Mutating a minibinder against a Burkholderiaceae DUF2288 protein

The target was a DUF2288 domain-containing protein from Burkholderiaceae, and the binder was a helical minibinder of 64 residues.

Target sequence: MRSSPDRASRGVTIVYSIGRNDLSTIMTMEDANPSQLYAKLLGETAKIDWQDLERFFAQGKLLSVARDLDLVSVAEAIANDNSVVVTQWLSSGLVERMPAETAADYAARKPELWAVVVSPWVCVQERA

Starting binder sequence: MNRLGVWYAFFLIAGLEFGGDEKPIREYAENLAKDMSPEEKKVFEKAFKMAMKEIRKLVKEAAQ

Backbone model:
């Protein structure tokens, strides 16, 4: 997967980068550890049934995330205002306000869905 | 948190989906804003104004 568990499971990427004695130290001092936000969002990512998402679809809060993307990375980019990559995803449709056709499909098939909240949005991805 | 760029991108793309019609874009934005802090709402409103300006320009160009 694009968000390799090896990076998160190796513990602190910042500690590894600090061994190079440059920009890694600045990142640690200025920002939360990049793996800290990713780990937080990963821990908040949950399997969910469509019936529990339906009200958020009605409110326009659901973002559909393409199967090829890492759901947590999408949430992280939104949370960090990484507008370059978010614009690319929105323009290509890899991330989109959930279409009515998708919502109808999920209501009918009841597939396995995973979601993470980045207020006001709920990012949703169907498990392959 | 200050997410001016993400809000701008989101409103621009969503606005084009609504065909540049300001009323449904505004209604959508107001619904999203219901639970925002005053600080986030300032950023949100700035992004909305910027996106609407660009959408109006694109609609005019398409009408030529």
């Amino acid at each position: 997967m694009r968000s390799s568990p090896d990076r998160a499971s190796r513990g602190v990427t910042i500690v590894y980068s600090i061994g190079r004695n440059d920009l890694s130290t600045i990142m640690t001092m200025e920002d939360a550890n990049p793996s800290q936000l990713y780990a937080k969002l990963l821990g908040e990512t949950a399997k969910i049934d469509w019936q529990d998402l339906e009200r958020f679809f009605a409110q326009g809060k659901l973002l559909s995330v393409a199967r090829d993307l890492d759901l947590v990375s999408v949430a992280e980019a939104i949370a960090n205002d990484n507008s370059v990559v978010v614009t690319q995803w929105l323009s290509s449709g890899l991330v989109e306000r959930m279409p009515a056709e998708t919502a109808a499909d999920y209501a009918a098939r009841k597939p396995e869905l995973w979601a993470v909240v980045v207020s006001p949005w709920v990012c949703v991805q169907e498990r392959a | 948190m200050n997410r001016l760029g993400v809000w701008y991108a989101f409103f621009l793309i969503a606005g084009l989906e609504f065909g540049g019609d300001e009323k449904p874009i505004r209604e959508y934005a107001e619904n999203l804003a219901k639970d925002m802090s005053p600080e986030e709402k300032k950023v949100f409103e700035k992004a909305f104004k910027m996106a609407m300006k660009e959408i109006r320009k694109l609609v005019k160009e398409a009408a030529q």

The site on the target combined helix residues I78, S83, V86, T87 and L90 with strand residues L63, R97 and W121, while loops contributed K61, D81, S119 and P120. The binder faced it with its first two helices and the adjoining loops.

All structures and outcomes described here were computed, so they are plausible predictions that have not been checked by measurement. Each design was made from, and compared with, the best one so far, called the working design.

Design 1. N31H replaced an asparagine in the binder's second helix that only grazed target Q59. With this mutation, binding was expected to fall far below that of the working design. The variant could not be placed reliably on the target. So light a contact did not explain so large a loss.

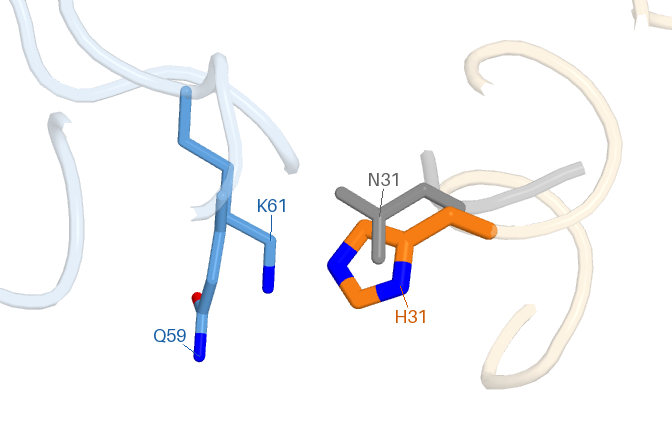
N31H laid onto the earlier pose, with the old side chain in gray, the new one in orange and target Q59 and K61 in blue. Here and below, any dashes link polar atoms that lie close in one sampled model; only those that persist from model to model count as bonds in the text.

Design 2. E17H changed a glutamate in the binder's first helix that formed a salt bridge with target R97. This form was predicted to grip the target less tightly. The histidine found no lasting partner, probably because a mostly neutral ring could not replace a negative charge facing arginine.

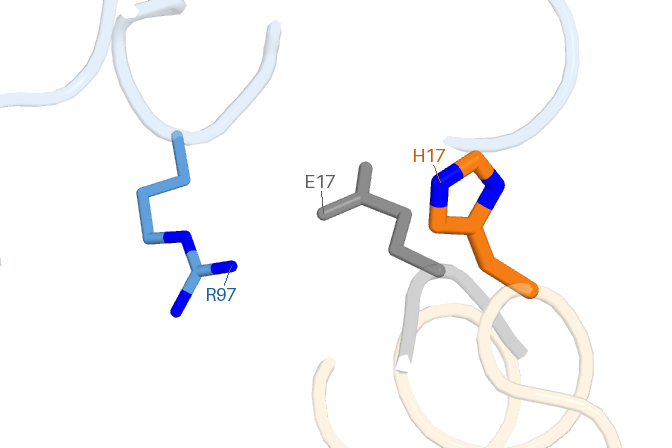
E17H beside target R97.

Design 3. F10W enlarged a first-helix ring that rested against target L63, L90 and W121. The binder was now modelled as binding less readily. Tryptophan kept those neighbors and added target R97, while binder I13 reached target S91 and binder V6 lost target S83. The bigger ring may have shifted the helix, a reminder that added contacts need not mean a better fit.

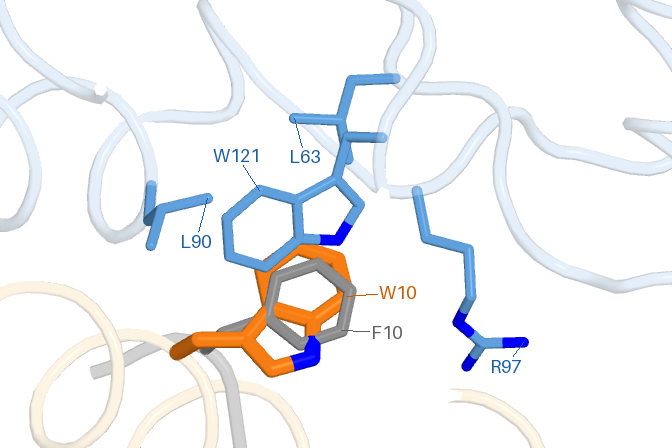
F10W among target L63, L90, R97 and W121.

Design 4. Y28D replaced a second-helix tyrosine that lay against target R97. Binding was expected to drop steeply, and no dependable arrangement of the complex emerged. Although aspartate might seem a natural partner for arginine, its short side chain probably could not stand in for a broad aromatic face.

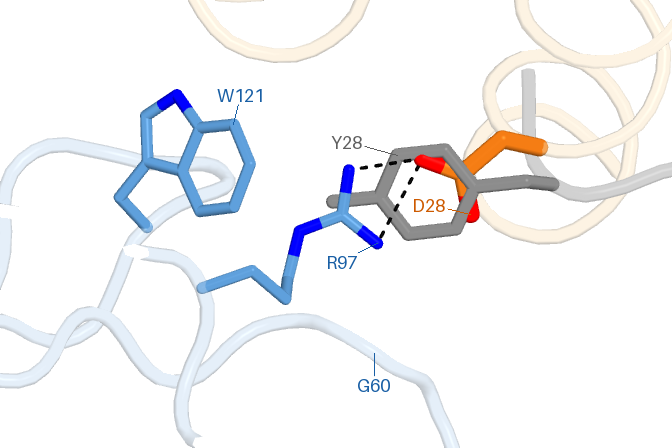
Y28D with target G60, R97 and W121.

Design 5. Y28Q exchanged the same tyrosine beside target R97 for neutral glutamine. The predicted grip was far weaker, and the binder's placement was again uncertain. Since charged and neutral replacements fared alike, loss of the ring was the likelier cause.

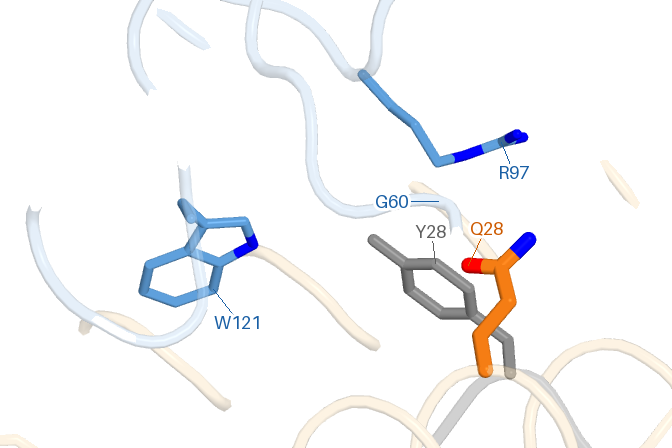
Y28Q laid onto the earlier pose, with target G60, R97 and W121.

Design 6. I13A shortened a first-helix side chain that touched target L90. The binder was predicted to bind more readily, and this became the working design. Alanine still reached L90, and binder F10 gained target V86, although the salt bridge from binder D35 to target K61 was lost. Less bulk may have let the helix settle closer.

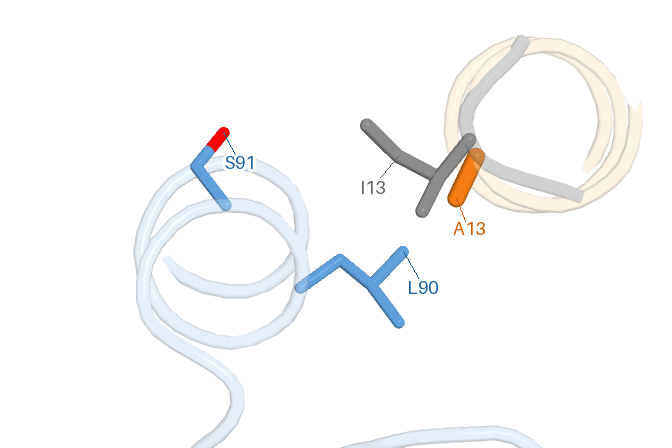
I13A beside target L90 and S91.

Design 7. W7Y changed a first-helix tryptophan that leaned on target P120 and W121. Binding was expected to increase, so W7Y joined I13A in the working design. Tyrosine retained only W121, but binder M36 now met P120, and binder D35 regained its bridge to target K61. The smaller ring perhaps made room for the loop after the second helix.

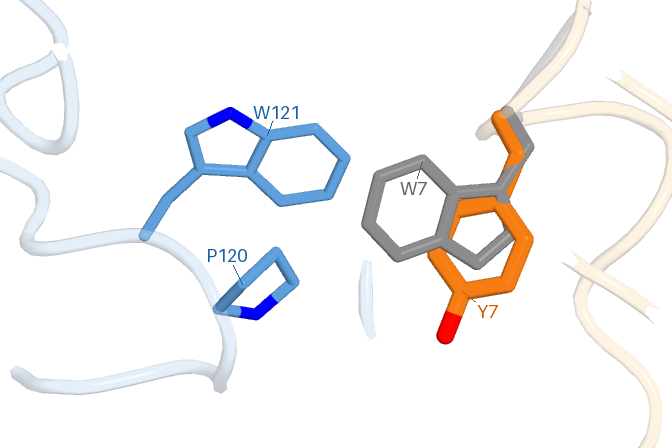
W7Y beside target P120 and W121.

Design 8. M1P/L4A/V6I/F18L altered the binder's N-terminus and first helix. Binder M1 had touched target N80, L4 had brushed target D81, and F18 had rested on target R97. Binder V6 had sat among target I78, D81, S83, V86 and W121, with a backbone hydrogen bond to D81. This form was predicted to hold less tightly. I6 and A4 preserved the earlier contacts, P1 made no consistent contact, and L18 scarcely reached R97. Reduced packing against that arginine was a plausible cause, but F18L was never tested alone.

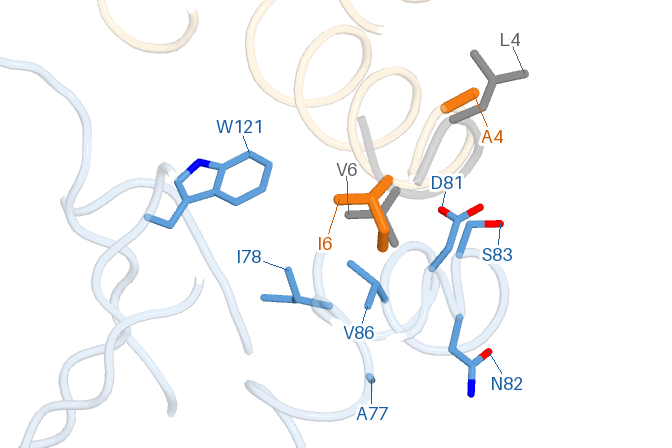
V6I and L4A with target residues including I78, D81, S83, V86 and W121.

Design 9. K34E reversed the charge of a second-helix residue that had no stable contact with the target. The binder was modelled as binding about as before, and the working design was unchanged. Glutamate also stayed clear of the target, which probably explained the indifference to charge.

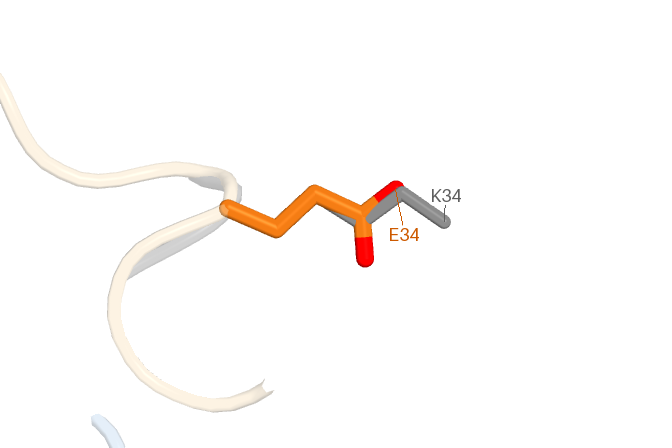
K34E, with no target residue close enough to be drawn.

Design 10. M1P, on its own, replaced the terminal methionine that lay against target N80. Binding was expected to stay roughly level, and the mutation was not adopted at this step. Proline only skimmed target A79, suggesting that the methionine contact had contributed little.

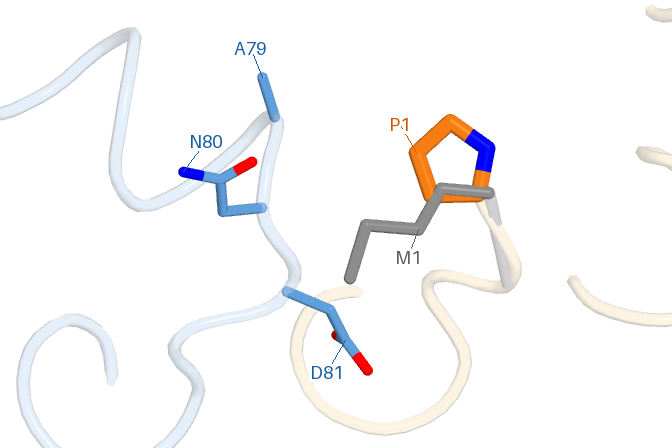
M1P near target A79, N80 and D81.

Design 11. M1P/L16K/K34E/K41R changed the methionine next to target N80 and a residue in each of the three helices, none of those three in steady contact with the target. This form was predicted to grip more tightly, and all four mutations entered the working design. Binder P1 brushed target A79, while binder K16, E34 and R41 stayed off the interface, so the contacts did not explain the gain. M1P and K34E had each made little difference alone, which pointed to L16K, K41R or an effect of the combination.

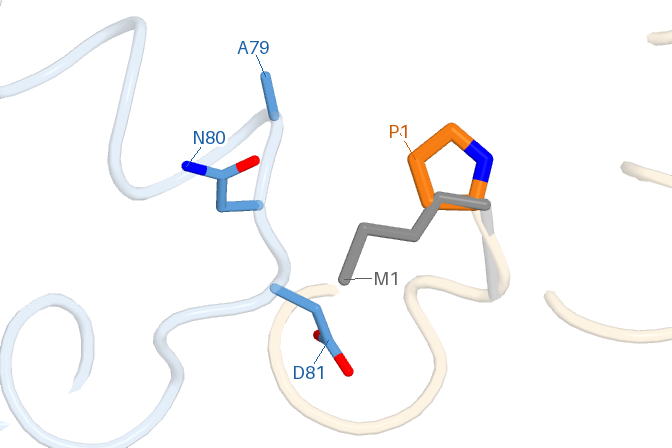
M1P in the combined design, near target A79, N80 and D81.

Design 12. E17V put valine in place of the binder glutamate that paired with target R97. The binder was predicted to bind far less readily, and its position on the target became uncertain. As with E17H, losing the salt bridge probably hurt. Valine's poor suitability for helices may have added to the cost, though the two mutations were made in different working designs.

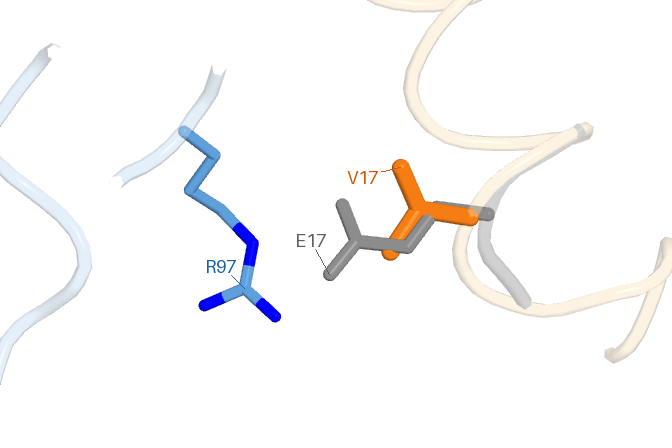
E17V laid onto the earlier pose, beside target R97.

Design 13. L4M changed a leucine at the start of the binder's first helix that lightly touched target D81. Expected binding remained about level, and the working design kept leucine. Methionine made the same glancing contact, suggesting that this side chain mattered little to the interface.

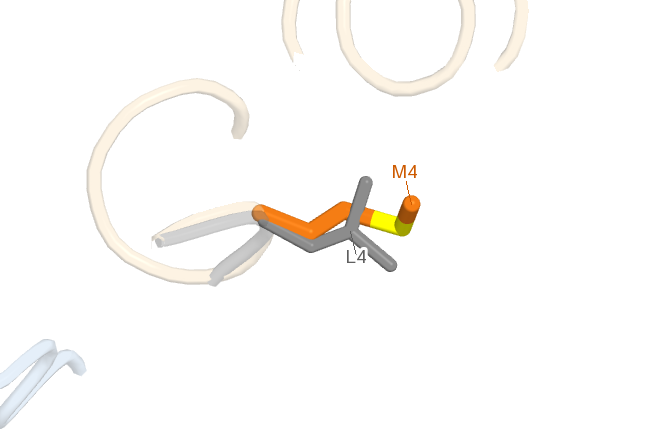
L4M, with no target residue drawn.

Design 14. L32P replaced a second-helix leucine nestled against target K61, P120 and W121. The modelled grip was much weaker. Proline merely grazed target Q59. Binder F18 also lost target R97, binder M36 lost target P120, and binder Y28 lost its hydrogen bond to target W121. Proline lacks the backbone hydrogen needed for helical bonding, so a distorted helix could have caused these widespread losses.

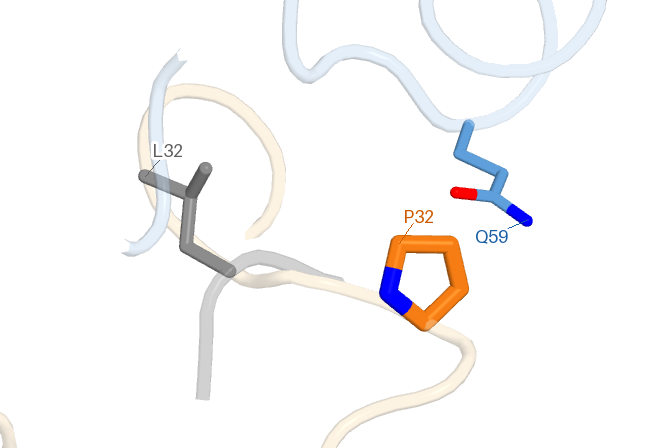
L32P near target Q59, with the old binder laid onto the new pose.

Design 15. A9M/F10D/N31D/L32M changed both interface helices. Binder A9 had skimmed target T87 and L90, and binder N31 had skimmed target Q59 and K61. Binder F10 had pressed into target L63, I78, V86, L90 and W121, and binder L32 against target K61, P120 and W121. The variant was predicted to bind far less readily, with no trustworthy placement. Putting a charge into the hydrophobic surroundings of F10 was a likely contributor, but no mutation here was isolated, and position 31 had already appeared sensitive.

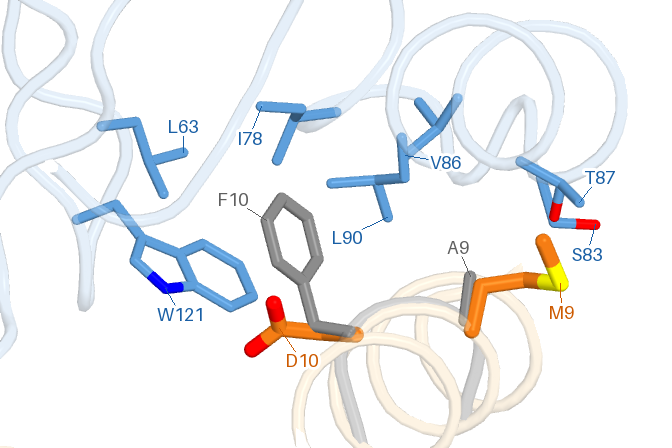
F10D and A9M laid onto the earlier pose, with target L63, I78, S83, V86, T87, L90 and W121.

Design 16. R3L replaced an arginine in the binder's opening loop that touched target A79 and D81 and hydrogen-bonded to the backbone of target S119. Binding was expected to stay about level, and the working design kept arginine. Leucine held on to A79 and D81 without the hydrogen bond, and binder P1 gained target N80. The bond was perhaps dispensable, or offset by the new contact.

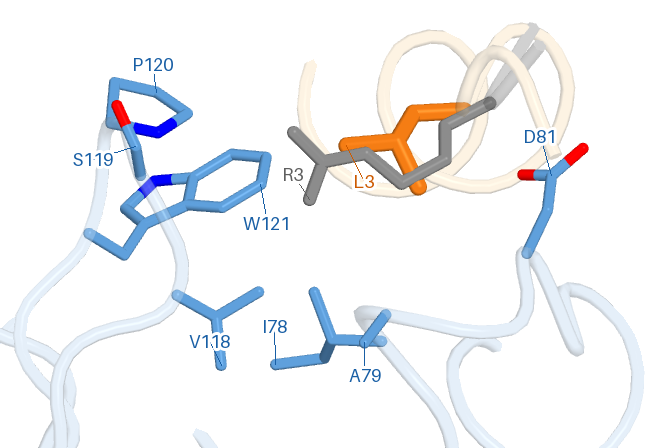
R3L with target residues including A79, D81 and S119.

The best design overall was design 11, which carried M1P/W7Y/I13A/L16K/K34E/K41R relative to the start. It was predicted to bind far better than the starting binder, with a confidently modelled interface.

Final binder sequence: PNRLGVYYAFFLAAGKEFGGDEKPIREYAENLAEDMSPEERKVFEKAFKMAMKEIRKLVKEAAQ

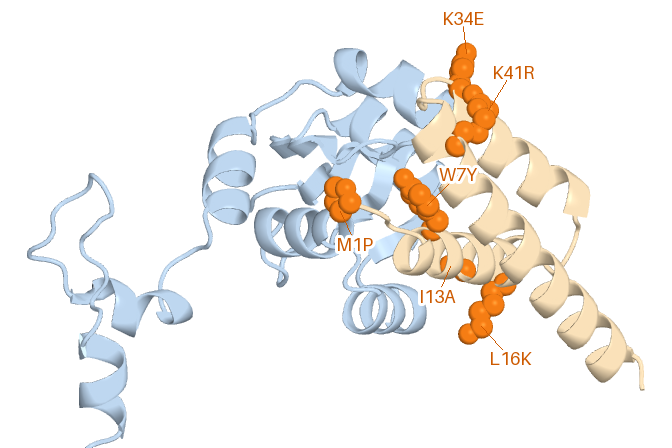
The final complex, with the target in pale blue, the binder in pale orange and the side chains that differ from the start as orange spheres.

For this target, the predictions favored a first helix with carefully sized side chains against the hydrophobic patch of target L63, I78, V86, L90 and W121. Binder V6 and F10 covered that patch, while the backbone of binder G5 and V6 hydrogen-bonded to target D81. Phenylalanine was preferred to tryptophan at binder position 10, tyrosine to tryptophan at 7, and alanine to isoleucine at 13.

Around target R97, they favored a negative charge at binder position 17 and an aromatic ring at 28, with weaker evidence for a ring at 18. Binder L32 and M36 supplied nonpolar packing against target P120, and binder D35 paired with target K61. Binder positions 1, 3, 4 and 34 tolerated the single mutations tried. The predictions argued against removing the charge at 17, trading the ring at 28 for a smaller polar group, placing histidine at 31 or proline at 32, and, less certainly, burying a charge at 10.